User: The target is bacterial aspartate 1-decarboxylase: MRLKNYLSAKIHNATVTRSDLHYVGSITIDKALLELTGMEKNERVLVVNNTSGSRLETYIIEGEANSGAIEMNGAAAHLIHPGDEVIIMAFTLAEKAFEPTTILVDEENKFIRYLNERASSPVDDC
The starting binder is a nanobody: QVQLVESGGGLVQAGGSLRLSCVVSGSIENVLLMGWYRQAPGKQRELVAAITRSGTTYYVDSVKGRFTISKDNAKKTVYLQMNSLKPEDTADYFCNLVYKRGGLGEVWGQGTQVTVSS

Co-folded model of the target and the binder:
Amino acid sequence: MRLKNYLSAKIHNATVTRSDLHYVGSITIDKALLELTGMEKNERVLVVNNTSGSRLETYIIEGEANSGAIEMNGAAAHLIHPGDEVIIMAFTLAEKAFEPTTILVDEENKFIRYLNERASSPVDDC
Amino acid sequence: QVQLVESGGGLVQAGGSLRLSCVVSGSIENVLLMGWYRQAPGKQRELVAAITRSGTTYYVDSVKGRFTISKDNAKKTVYLQMNSLKPEDTADYFCNLVYKRGGLGEVWGQGTQVTVSS
């Protein structure tokens, strides 16, 4: 039996709304987005900054539902700033590949639609 | 294997109402979102309304206050109550389920036509 670490959920094109240096390193995510993706509080995520190319691992804290909150807490606030565009990814150990749950959000972090991932998709290019 | 069967479409005059139903044949245990999409001729498919497992609802702005999404988990059915219909609402309406990871992904119905005459 072999387990591989597969992408399980993704929030694409999220906009960081706040940074707070006074918290232990975490990411606060609008609970509505967690519900749409199946991500959970305390789940480990990889955050990739499309604006700067920085990336970090952290864990989820639930934000208020429908607030649009995407907040970088702790030292990560030096790497990812309000207004930055990020991708938030969760991974799951599994024996077999499966389709991840990916959502696209607007600049206010409102849900637009679910995505299918492929090279050169319209979401990735003009 | 899951199948979605839409019903309740038809021809209606502007200002009228219709209620769409979507019956799920199969498990809804790992469904994250149930939704209604529509596609007019020559246009891209767009989300109209969606409802989460917890009952949180989403609506496109053009239908807010006129359309209501609801569900009945015991009947494995999702509904779209469409009031104050306009000619612009004319489209094929599709039911959609989104499953949690490791499940079926997205599942679509075959659609039901709604035509609103002026």
Where do they meet?

Expert: The site spans a target helix carrying Glu35, Leu36 and Thr37, and nearby strands and loops including Phe111 and Tyr114. The binder approaches with all three CDR loops and framework residue Leu47. Numbering is sequential along each chain, with no antibody scheme applied. All structures and outcomes here are computed predictions, untested by experiment. Each trial is compared with the baseline, the best design so far.

User: Does mutating the binder's tyrosine 58 to valine enhance binding?

Expert: No, predicted binding is about the same, so the baseline stays. In CDR2, Tyr58 rests against the target's Leu36, while valine only grazes the target's Asn66. The binder's Thr57 gains a backbone hydrogen bond to Asn66, which may offset the lost contact.

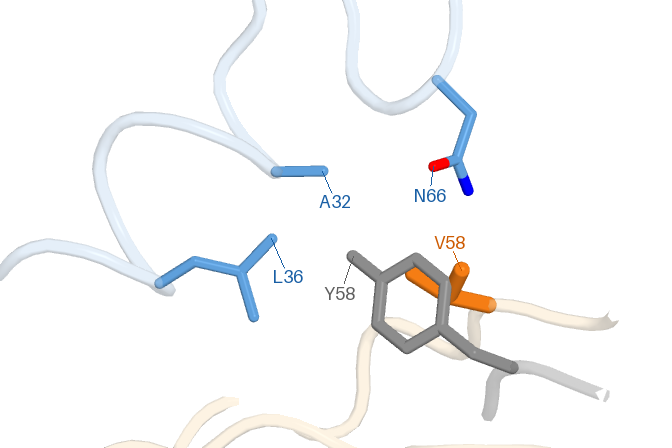
Tyrosine 58 to valine, with the old side chain gray, the new one orange, and target Ala32, Leu36 and Asn66 blue. The close-ups each come from a single predicted structure, whose polar contacts are dashed; the text counts only contacts that most of the models share.

User: What's the effect of threonine 52 to glycine together with arginine 101 to serine?

Expert: Negative, in the prediction, and both are dropped. The variant cannot be placed reliably on the target. In the baseline, Thr52 in CDR2 hydrogen-bonds to the target's Glu35, while Arg101 in CDR3 only brushes the surface around Phe98. Losing the threonine hydroxyl is a plausible cause, but this trial cannot separate the mutations.

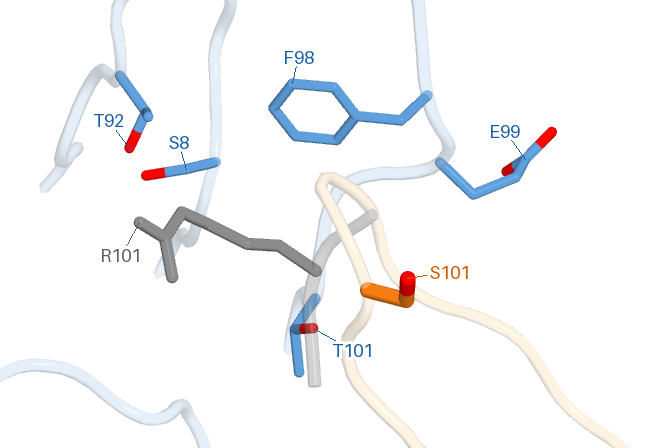
Arginine 101 to serine, overlaid on the baseline pose near target Ser8, Thr92, Phe98 and Thr101.

User: How does leucine 32 to tryptophan alter recognition of the target?

Expert: Predicted recognition worsens, and leucine stays. Leu32 in CDR1 sits against the target's Thr37, and with tryptophan no dependable binding arrangement emerges. The large, rigid indole may not fit beside the helix.

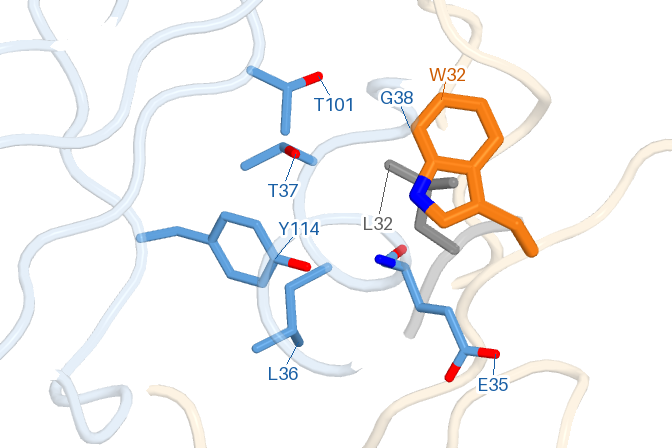
Leucine 32 to tryptophan, near target Leu36, Thr37 and Gly38.

User: Does valine 98 to alanine enhance binding?

Expert: No, it is predicted to reduce binding, so valine stays. Val98 in CDR3 leans on the target's Tyr114, and the alanine variant has no trustworthy placement. A lone methyl group probably covers too little of that ring.

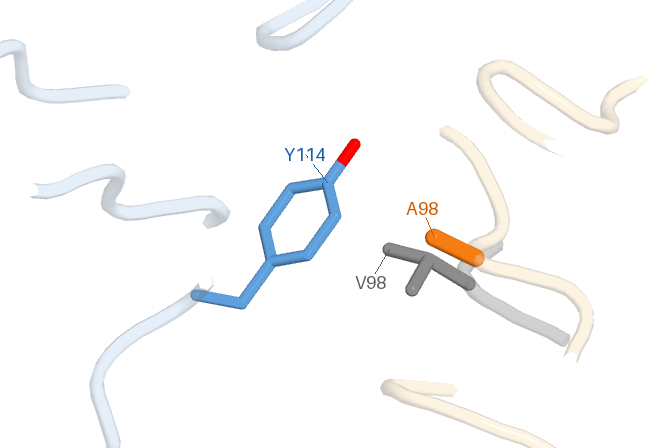
Valine 98 to alanine, beside target Tyr114.

User: What's the effect of leucine 104 to tyrosine?

Expert: Strongly positive, as modelled, and this becomes the baseline. Leu104 in CDR3 has no lasting contact with the target. Tyrosine lies against the target's Glu99, Thr101 and Tyr114, and its backbone hydrogen-bonds to that of Glu99. The binder's Lys100 also gains contact and a hydrogen bond with Thr101, although Thr52 loses its packing against Glu35. The broad ring seems to anchor CDR3 on this partly polar surface.

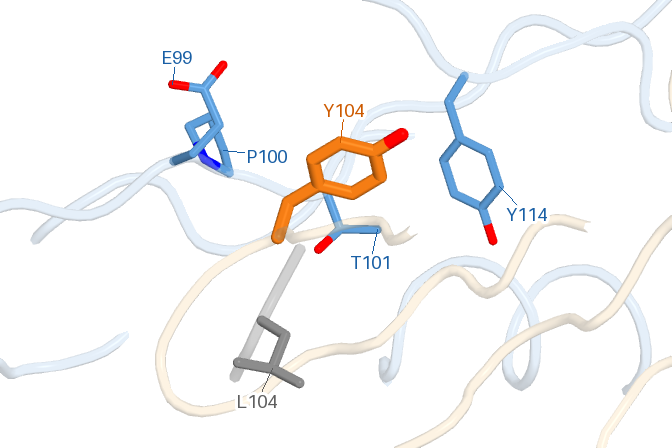
Leucine 104 to tyrosine, with the earlier binder overlaid on the variant's pose, near target Glu99, Thr101 and Tyr114.

User: How do methionine 34 to leucine and threonine 56 to valine together alter recognition?

Expert: Predicted recognition improves, and both are carried forward. Position 34 in CDR1 makes no consistent target contact with either residue. In CDR2, Thr56 only skims the target's Ala32, Glu35 and Asn66, whereas valine settles against Ala32 and Asn66. Swapping a hydroxyl for a methyl may suit that spot, but Leu34 could also contribute from within the nanobody.

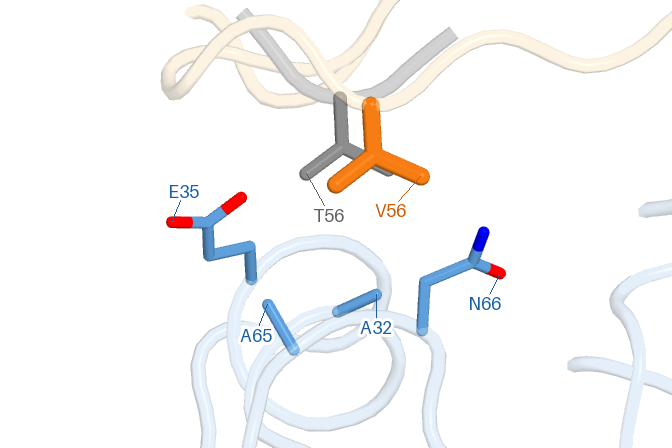
Threonine 56 to valine, near target Ala32, Glu35 and Asn66.

User: Does lysine 100 to glutamine enhance binding?

Expert: No, predicted binding is essentially unaltered, and lysine stays. In this baseline, Lys100 in CDR3 hydrogen-bonds to the target's Thr101 and the backbone of Ser8. Glutamine keeps the Thr101 bond, with less packing there, and trades Ser8 for the backbone of the target's Thr37. The positive charge therefore looks dispensable.

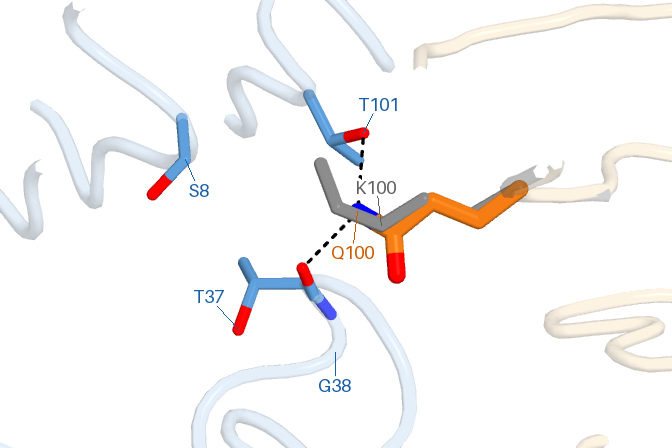
Lysine 100 to glutamine, near target Ser8, Thr37 and Thr101.

User: What's the effect of valine 56 to alanine?

Expert: Negative, by the prediction, so valine stays. Its snug contact with the target's Ala32 and Asn66 fades to a light touch, and an added hydrogen bond from the binder's Lys100 to the target's Ser8 does not compensate. Valine's branched, nonpolar side chain appears to fill this space better.

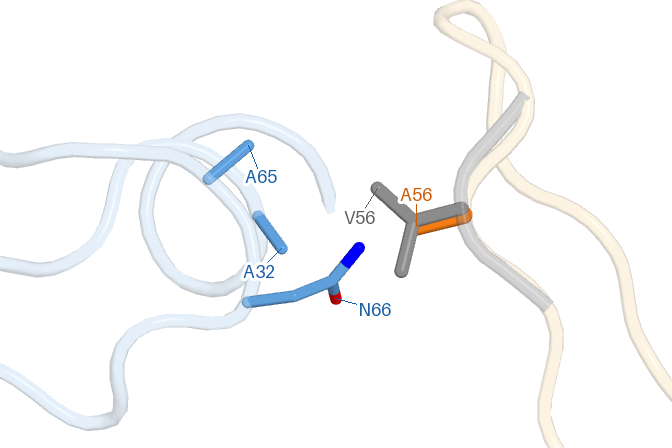
Valine 56 to alanine, near target Ala32, Ala65 and Asn66.

User: How does leucine 33 to alanine alter recognition?

Expert: Predicted recognition improves, giving a new baseline. Leu33 in CDR1 contacts the target's Leu36 and Phe111, while alanine meets Tyr114 instead. The binder's Leu32 gains contact with Leu36 and Thr37, and its Leu47 with Phe111. The smaller side chain may let these other residues sit closer.

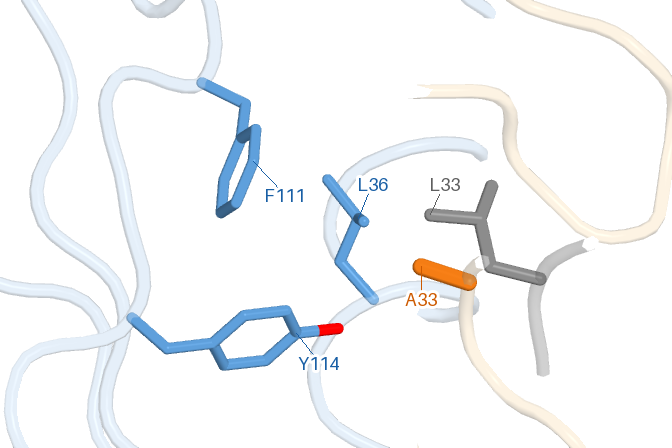
Leucine 33 to alanine, near target Leu36, Phe111 and Tyr114.

User: Does threonine 52 to histidine enhance binding?

Expert: No, it sharply reduces predicted binding and is dropped. Thr52 now hydrogen-bonds to the target's Glu35 and rests on Leu36, while the histidine variant has no reliable position. Histidine can form hydrogen bonds too, but its ring probably cannot match the geometry of threonine's short hydroxyl.

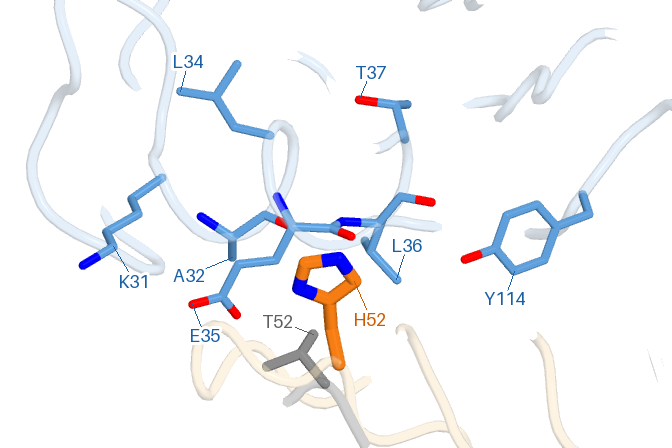
Threonine 52 to histidine, overlaid on the baseline pose near target Ala32, Glu35 and Leu36.

User: What's the effect of threonine 52 to tyrosine?

Expert: Strongly negative, as computed, and threonine stays. Again, no convincing complex emerges to replace the contacts with the target's Glu35 and Leu36. Tyrosine has a hydroxyl, but at the far end of a bulky ring, likely too distant to serve the same role.

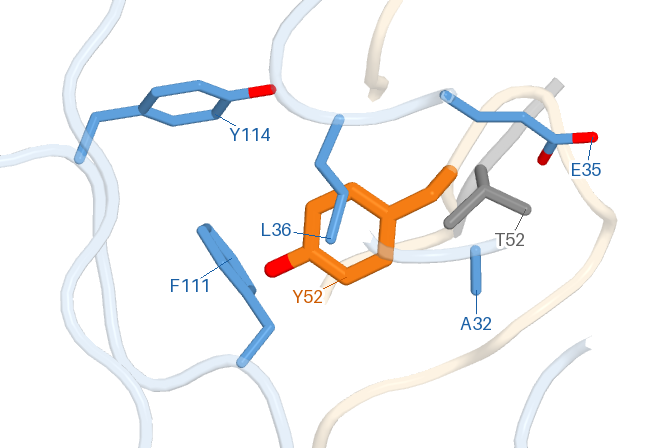
Threonine 52 to tyrosine, overlaid on the baseline pose near target Glu35, Leu36 and Phe111.

User: How does glycine 102 to arginine alter recognition?

Expert: Predicted recognition is about the same, so glycine stays. Gly102 in CDR3 just brushes the target's Phe98, and arginine lies against that ring. There is apparently room for a long side chain, but the added contact brings no clear benefit.

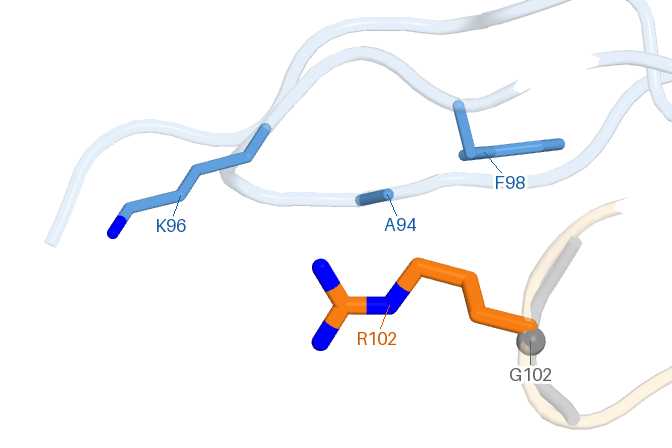
Glycine 102 to arginine, near target Ala94, Lys96 and Phe98.

User: Does glycine 103 to leucine enhance binding?

Expert: No, predicted binding falls steeply, and glycine stays. Gly103 in CDR3 lightly touches the target's Phe98 and Glu99, whereas leucine finds no stable partner and the binder shifts. Its Ser54 loses a backbone hydrogen bond to Glu35, Val56 leaves Asn66, and Lys100 loses its bond to the Ser8 backbone. New contacts from the binder's Leu32 and Thr57 do not make up for this. Glycine may permit a loop shape that leucine disfavors.

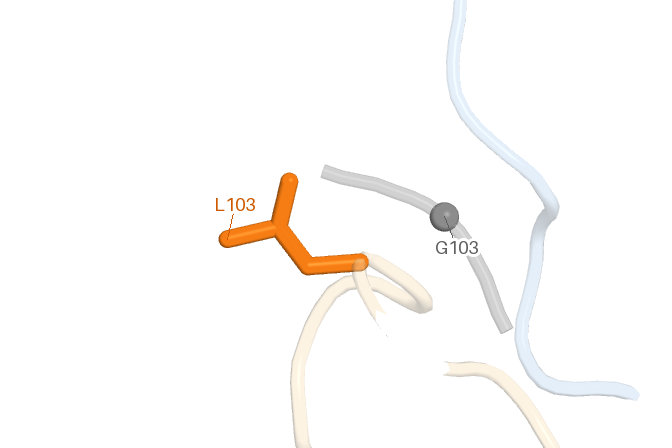
Glycine 103 to leucine, with the earlier binder overlaid on the variant's pose and no target residue close enough to draw.

User: What's the effect of serine 54 to valine?

Expert: Strongly negative, in the prediction, so serine stays. Ser54 in CDR2 hydrogen-bonds to the target's Glu35 through both side chain and backbone. Valine still touches Glu35 but makes neither bond, probably leaving the carboxylate poorly satisfied beside a nonpolar group.

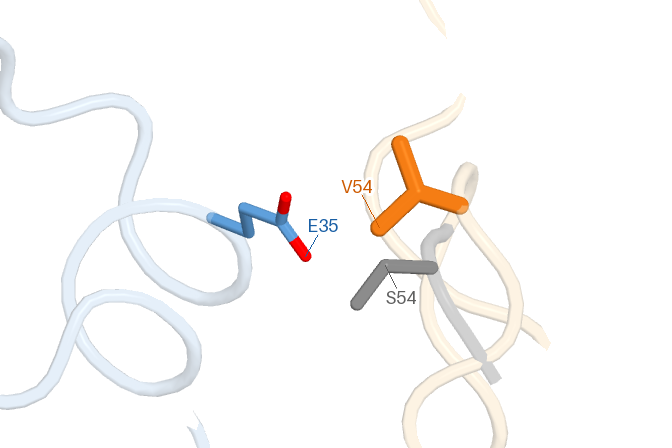
Serine 54 to valine, beside target Glu35.

User: How do threonine 52 to leucine and arginine 53 to serine together alter recognition?

Expert: Predicted recognition worsens greatly, and neither is kept. Leu52 contacts the target's Ala32 and Leu36 but cannot hydrogen-bond to Glu35 as threonine does. Position 53, also in CDR2, only grazes Glu35 with either residue. The binder's Ala50 loses contact with Phe111, and its Val56 with Ala32. The missing bond fits the other results at position 52, though the serine may share responsibility.

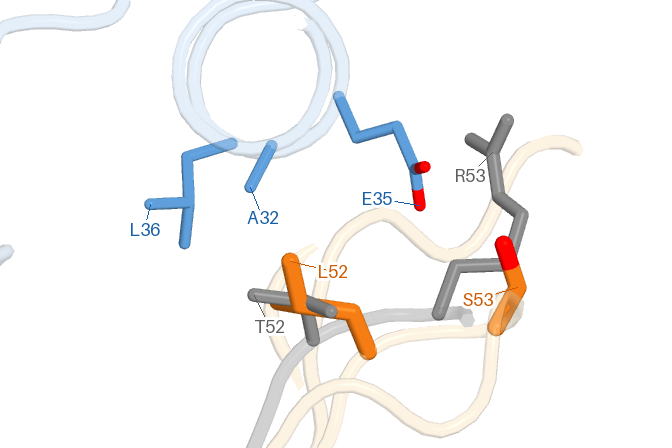
Threonine 52 to leucine and arginine 53 to serine, near target Ala32, Glu35 and Leu36.

User: Which design comes out best overall?

Expert: The one combining leucine 33 to alanine, methionine 34 to leucine, threonine 56 to valine and leucine 104 to tyrosine. It is predicted to bind far better than the start, with a confidently modelled interface.
Its sequence is: QVQLVESGGGLVQAGGSLRLSCVVSGSIENVLALGWYRQAPGKQRELVAAITRSGVTYYVDSVKGRFTISKDNAKKTVYLQMNSLKPEDTADYFCNLVYKRGGYGEVWGQGTQVTVSS

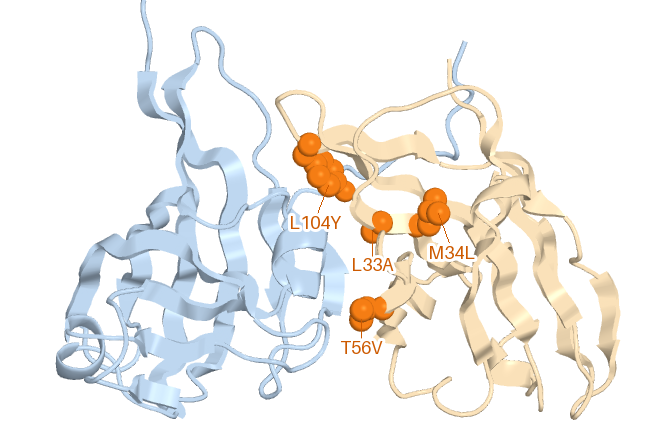
The final complex, with the target pale blue, the binder pale orange, and side chains that differ from the start as orange spheres.

User: What does this target want from a binder?

Expert: The predictions favor small hydroxyl residues, Thr52 and Ser54, facing the target's Glu35, with Val56 against its Ala32 and Asn66. They favor compact nonpolar side chains over the target's Leu36, Thr37 and Tyr114, supplied by Leu32, Ala33 and Val98, while the binder's Leu47, Ala50 and Tyr58 cover Phe111. In CDR3, they favor tyrosine at 104 against the target's Glu99, Thr101 and Tyr114, glycine at 103, and a hydrogen-bonding side chain at 100, charged or not. Positions 58 and 102 tolerate the changes tried. The predictions argue against rings at 52, tryptophan at 32, leucine at 103, trimming 56 or 98 to alanine, and giving up the hydrogen bonds to the target's Glu35.